Side-chain chemistry of a minibinder against a Brochothrix N-acetyltransferase

A site that mixes hydrophobic side chains with exposed backbone and basic residues poses a chemical problem: a binder must cover the nonpolar surface without leaving buried polar groups unpaired. The target here, an N-acetyltransferase from Brochothrix, presented such a site, built mostly from helices and loops.

Target sequence: MCFKRSSMNIREIEAEAFKQIHQNYVMTMFPRNEIRRYSGLKKLMKRGCYFVWILEKAGELIGFAAVLRDPKQNIGILDLFAILPKHQQDGYGSYFLQRLHKEENLPNLLIECEYPTDESKQKRIDFYEKNGAQRSPYDWRSFGVKYEVLYLTKDEMSRDDKIVERITDVYALTLPPLLIRLLTHLKKRS

Starting sequence of the 65-residue minibinder: MPDYSPADRRLIEWARREVLQGVEFLLGARKKAEVHRRLYEALAARVGPAAGRREADDIMREARQ

A model of the two together, with the target as the first chain:
């Protein structure tokens, strides 16, 4: 039988609460080369550029999401999105993303998905597409890794893939101009 | 070591500040190595291979402290 959605809660958390999530889950659930240092993320959160939400059921942590946000352009990168392993495969991921997209006043989202060289990477792309994200005609290289960039826009926004060109504006929140120039490259395929 | 022009000195110091700020957010060694390689390439193009390598190495040594 379906889980009861009325006991679910989505709430934004502050840097101190996120420290525990970073230590206990981010450090173990993500590849080390994808992890940002907590000390840097704390600074971004205090600057109002990095926001963390959690999904709870009856006070139990189910998952978390983090958005690196450019406040000037109402645009962000979905930096972290995870459902705790013991809660995976129960539909919580789709529920969380859909609720977060509709219930919270989130910006338009850019989603970096590693180029799908295996089934796991393709399933990640499939998950976001199933939940309303659109693939774009852009190849994104960041620190030597090739990504597809998906985008998830609000209903009132144009579904224009050119929003992906703003990805470097969002990266400027964490990377200074020299490193953006040296380490990132956006190329439209067609 | 030959003295840098004032413009080159400012460029090197600007690059140092930029790298230290950006590396603060990086945990993984692979991304830091990519920063190191690209920094060397950019500096060497301006001040020559020997000076560029020395300055890139110095900046990255500081960033790893």
């Amino acid at each position: 039988m379906c889980f009861k959605r009325s006991s679910m809660n989505i709430r934004e958390i502050e840097a101190e609460a996120f420290k525990q999530i970073h230590q206990n889950y981010v450090m173990t659930m993500f590849p080390r080369n994808e992890i940002r240092r907590y000390s840097g993320l704390k600074k971004l959160m205090k600057r109002g550029c990095y926001f963390v939400w959690i999904l709870e059921k009856a006070g139990e942590l189910i998952g978390f999401a983090a958005v690196l946000r450019d406040p000037k352009q109402n645009i962000g990168i979905l930096d972290l999105f995870a459902i705790l392993p013991k809660h995976q495969q129960d539909g919580y991921g789709s529920y969380f993303l859909q609720r977060l997209h509709k219930e919270e006043n989130l910006p338009n989202l850019l989603i970096e998905c590693e180029y799908p060289t295996d089934e796991s990477k393709q399933k990640r792309i499939d998950f976001y597409e199933k939940n309303g994200a659109q693939r774009s005609p852009y190849d994104w290289r960041s620190f030597g890794v090739k990504y597809e960039v998906l985008y998830l826009t609000k209903d009132e926004m144009s579904r224009d893939d050119k929003i992906v060109e703003r990805i470097t504006d969002v990266y400027a929140l964490t990377l200074p101009p020299l490193l953006i120039r040296l380490l990132t490259h956006l190329k439209k395929r067609s | 070591m030959p003295d840098y022009s004032p413009a080159d000195r400012r460029l090197i110091e600007w690059a140092r500040r930029e790298v230290l700020q950006g590396v603060e957010f990086l945990l993984g060694a692979r991304k830091k190595a990519e920063v190191h390689r690209r920094l060397y390439e950019a500096l060497a193009a301006r001040v020559g291979p020997a000076a560029g390598r020395r300055e890139a190495d110095d900046i990255m040594r500081e960033a790893r402290q």

All structures and binding outcomes below were computed, and none was measured. Each variant carried one mutation and was compared with the parent sequence, meaning the best design at that point.

The E34Y mutation, in the binder's second helix, replaced a glutamate that lay against target F143 and L183. It was predicted to be advantageous and entered the parent sequence. The tyrosine kept both contacts and reached target G144, while new hydrogen bonds formed elsewhere, including one from binder E18 to the backbone of target L179. An aromatic ring probably suited this nonpolar patch better than a carboxylate.

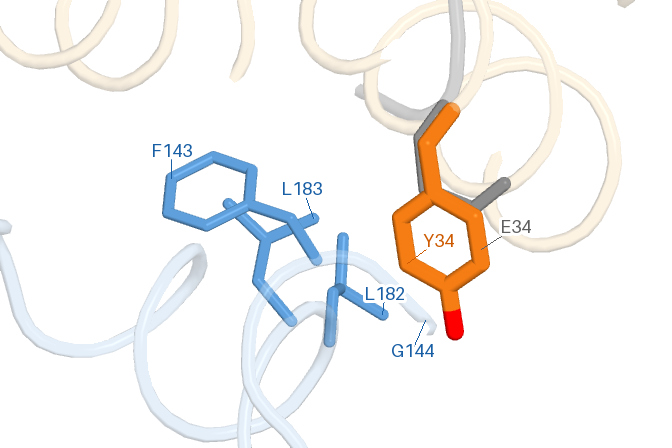
E34Y beside target F143, G144, L182 and L183, with the old side chain in gray, the new one in orange and target residues in blue. Here and below, any dashes link polar atoms that lie close in one sampled model; the discussion ignores those that don't recur across predictions.

In the same helix, binder K31 touched target N33 and F143 and hydrogen-bonded to the N33 backbone. With K31E, the design was far less likely to bind, by the model, and lysine was retained. No reliable pose emerged, so new contacts could not be assigned. Glutamate cannot donate a hydrogen bond to a backbone carbonyl as lysine can, which may have contributed.

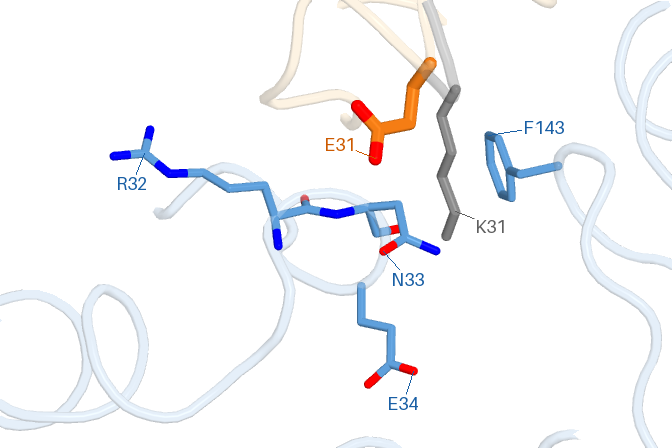
K31E with target R32, N33, E34 and F143.

Farther along that helix, R38N shortened an arginine that hydrogen-bonded to the backbone of target L182 and rested on L183. Predicted binding was much weaker, and the variant was dropped. Asparagine still touched L183 but lost the hydrogen bond, and binder E18 and Q21 also lost contacts. The short, neutral amide may have lacked the reach or charge that this position needed.

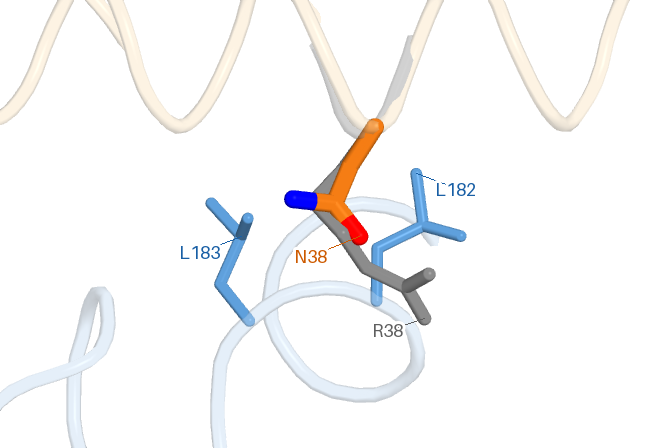
R38N with target L182 and L183.

In the binder's first helix, E18 lay against target P176 and L178 and hydrogen-bonded to the backbone of L178 and L179. E18W was predicted to be severely damaging and was not kept. Tryptophan touched P176 and L179 but made neither bond, and binder W14 lost its contact with target L178. The glutamate had probably capped the exposed amides at the start of a target helix, which an indole cannot do.

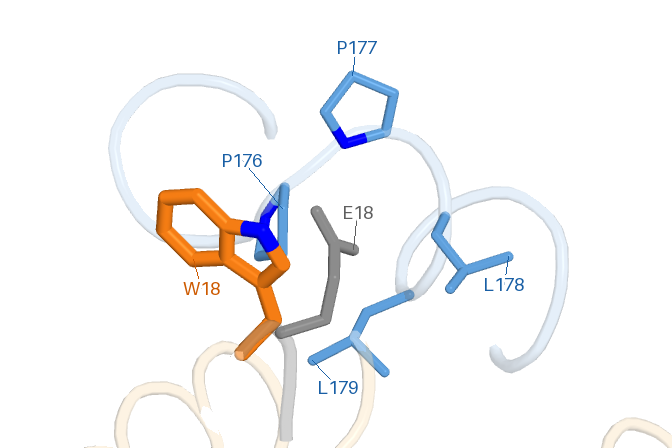
E18W with target P176, P177, L178 and L179.

L27M altered the loop between the binder's helices, where leucine contacted target M27, I35 and R37. Predicted binding was stronger, and the mutation joined E34Y in the parent sequence. The new methionine preserved those contacts and added target R36, suggesting that a flexible, unbranched chain followed this surface more closely.

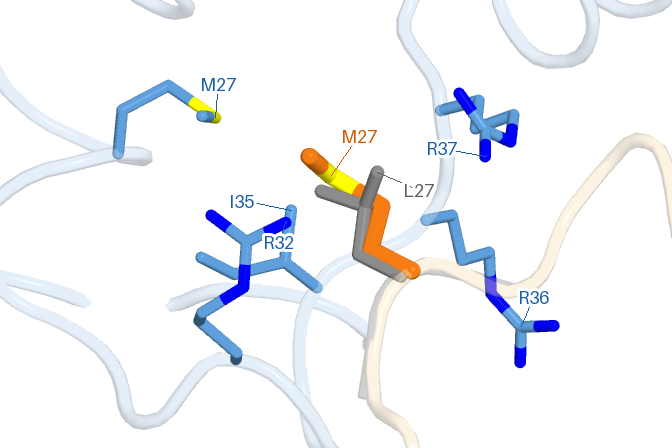
Binder L27M with target M27, R32, I35, R36 and R37.

E18I placed a branched hydrocarbon where the binder's glutamate now touched target P176, P177 and L178 and bonded to the backbone of L178 and L179. The model judged this variant less likely to bind, so E18 stayed. Isoleucine lay against P176, L178 and L179, but nonpolar contact apparently did not repay the lost hydrogen bonds.

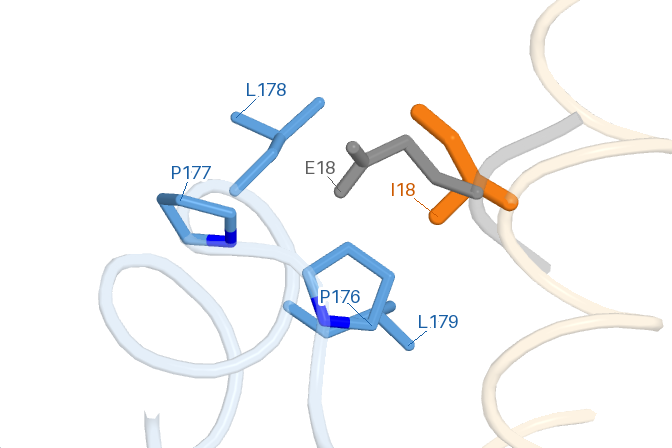
E18I with target P176 through L179.

At the end of the first helix, binder F25 sat against target G40, L44 and T174 and shared a main-chain hydrogen bond with R37. F25Y, which added a hydroxyl, was predicted to be highly damaging and was discarded. Tyrosine kept the same contacts, although binder R30 lost its bond to the backbone of target F143. The contacts did not readily explain so large a penalty; a poorly accommodated hydroxyl was one possibility.

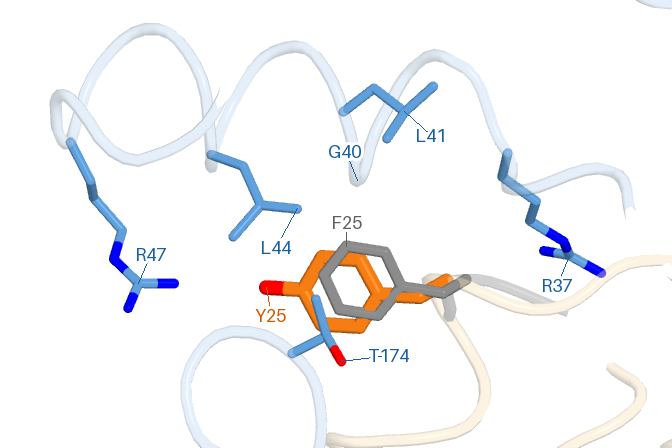
F25Y with target R37, G40, L41, L44, R47 and T174.

R38K exchanged one long cation for another where the binder's arginine bonded to the backbone of target L182 and touched L183. The mutation was predicted to be tolerated, with no clear gain, and the parent sequence kept arginine. Lysine lay against both leucines without the hydrogen bond. Since asparagine had also lost that bond and fared much worse, length or positive charge seemed more important than the bond itself.

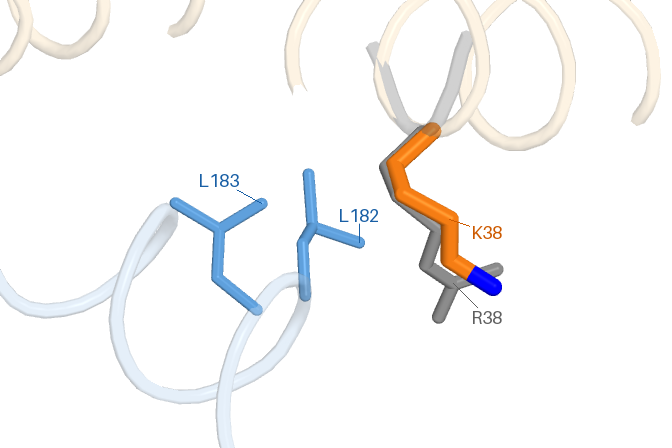
R38K with target L182 and L183.

F25E put a carboxylate in place of the binder ring that covered target G40, L44 and T174. The variant was much less likely to bind in the model and was set aside. Glutamate formed a salt bridge with target R36 and touched T174 and L175, but gave up G40, L44 and the main-chain bond to R37. Together with F25Y, this suggested a preference for a wholly nonpolar ring that an ion pair could not offset.

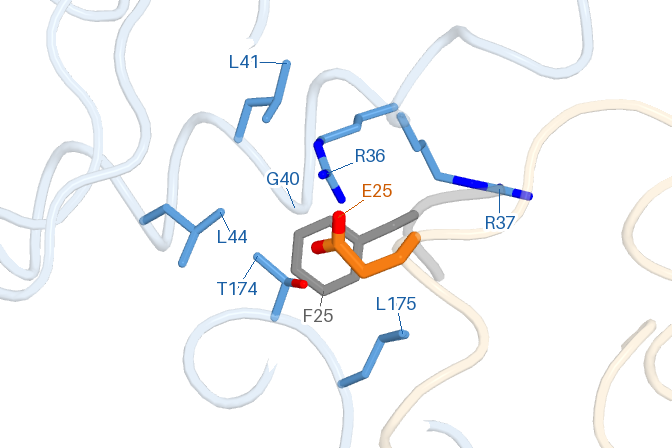
F25E with target R36, R37, G40, L44, T174 and L175.

E18V introduced a small branched side chain at the binder position that contacted target P176 through L178 and bonded to the backbone of L178 and L179. Predicted binding weakened, leaving the parent sequence unchanged. Valine touched only P176 and L179 and, like tryptophan and isoleucine, probably suffered from having no hydrogen-bond acceptor in its side chain.

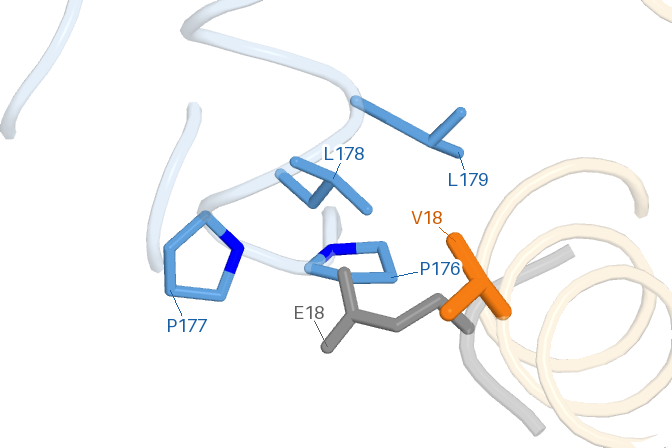
E18V with target P176 through L179.

In the second helix, binder A42 only grazed target L182. A42L made the design more likely to bind, by the model, and was carried forward. Leucine reached both L178 and L182 of the target, presumably filling hydrophobic space that a methyl group had left open.

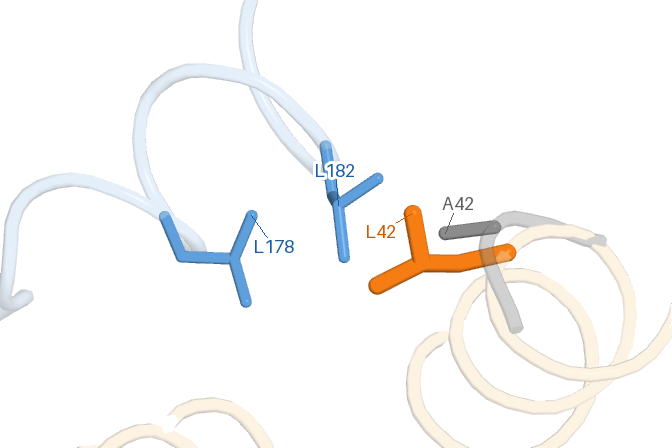
A42L with target L178 and L182.

E18V was then tested in the parent sequence containing L42, where the glutamate had the same contacts with target P176 through L179. Here it was predicted to be strongly damaging and was rejected. Valine again touched P176 and L179 without hydrogen bonds, and binder E24, M27 and R30 also lost interactions with target R37, R36 and F143, respectively. These wider losses might account for the larger penalty.

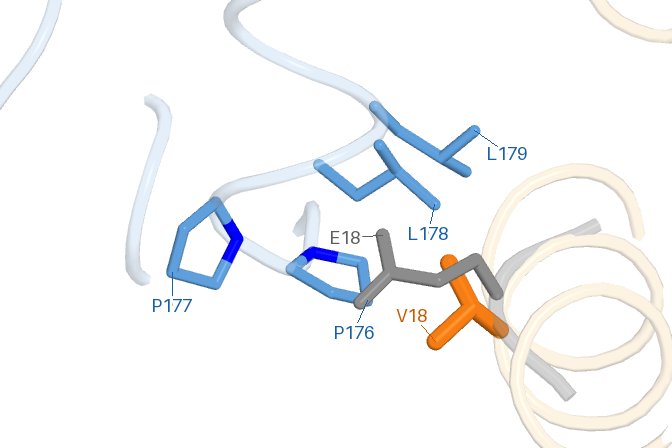
E18V in the L42-containing binder, with target P176 through L179.

G28L added a side chain to the binder's loop at a glycine that shared a main-chain hydrogen bond with target R32. Modelled binding was far weaker, and glycine remained. Leucine kept that bond, added another to target I35 and touched target M27, R32, I35 and R37. However, binder E24 and F25 lost their backbone bonds to target R37, and binder M27 parted from target M27. The added bulk, or the loss of glycine's conformational freedom, probably rearranged the loop.

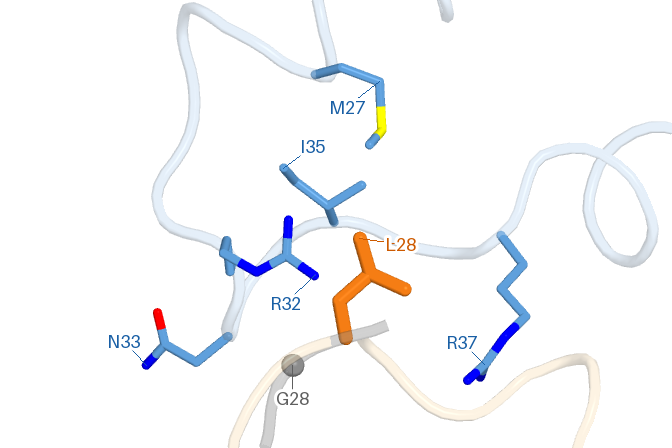
G28L with target M27, R32, N33, I35 and R37.

V23F enlarged a residue in the binder's first helix that had no consistent contact with the target. The mutation was predicted to be advantageous and was adopted. The phenylalanine only brushed target R37, while binder F25 gained contacts with target R36 and L41 and binder E24 lost its backbone bond to R37. The benefit may have been indirect, through better seating of F25, but the contacts did not settle this.

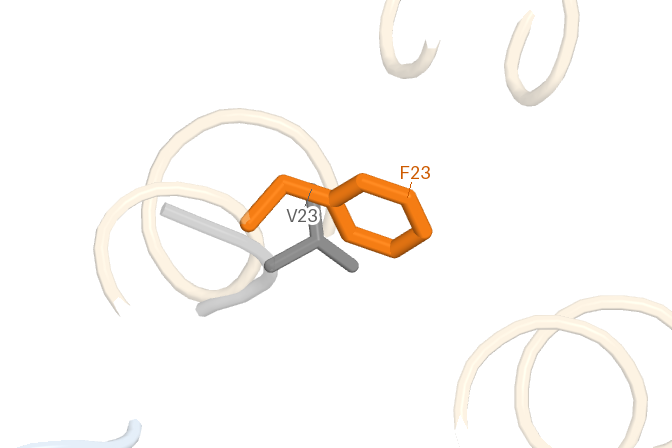
V23F, with no target residue near enough to be drawn.

Y34L substituted an aliphatic side chain for the binder tyrosine that spanned target F143, G144 and L183. Predicted binding fell sharply, so tyrosine was kept. Leucine reached only F143, and binder E18 lost its bond to the backbone of target L179. As both glutamate and leucine ranked below tyrosine, the ring's reach and flat face probably mattered more than hydrophobicity alone.

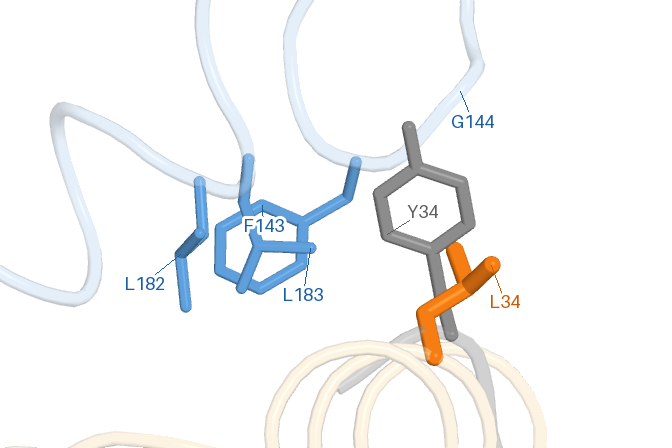
Y34L with target F143, G144, L182 and L183.

The best design combined E34Y, L27M, A42L and V23F. Its predicted binding was far stronger than that of the starting sequence, and its interface was modelled with confidence.

Final sequence: MPDYSPADRRLIEWARREVLQGFEFLMGARKKAYVHRRLYELLAARVGPAAGRREADDIMREARQ

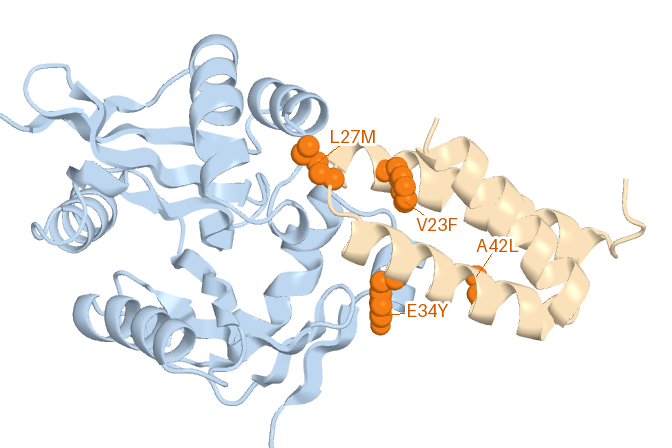
The final complex, with the target in pale blue, the binder in pale orange and the side chains that differ from the start as orange spheres.

Overall, the predictions favored a binder that matched each nonpolar patch with a particular shape: phenylalanine at position 25 against target G40, L41, L44 and T174, methionine at 27 along target M27 and I35 through R37, tyrosine at 34 across target F143, G144 and L183, and leucine at 42 against target L178 and L182. Phenylalanine at binder position 23 was also favored despite little direct contact. Among the binder's polar positions, the model preferred glutamate at 18 for the backbone of target L178 and L179, lysine at 31 beside target N33, and a long cation, arginine or lysine, at 38.

The changes to avoid in the binder, according to the predictions, were hydrophobic replacements at 18, a hydroxyl or carboxylate at 25, charge reversal at 31, a shorter side chain at 34 or 38, and bulk in place of G28. Additional contacts did not improve predicted binding when they cost the hydrogen bonds that binder E18 or F25 made to the target's backbone.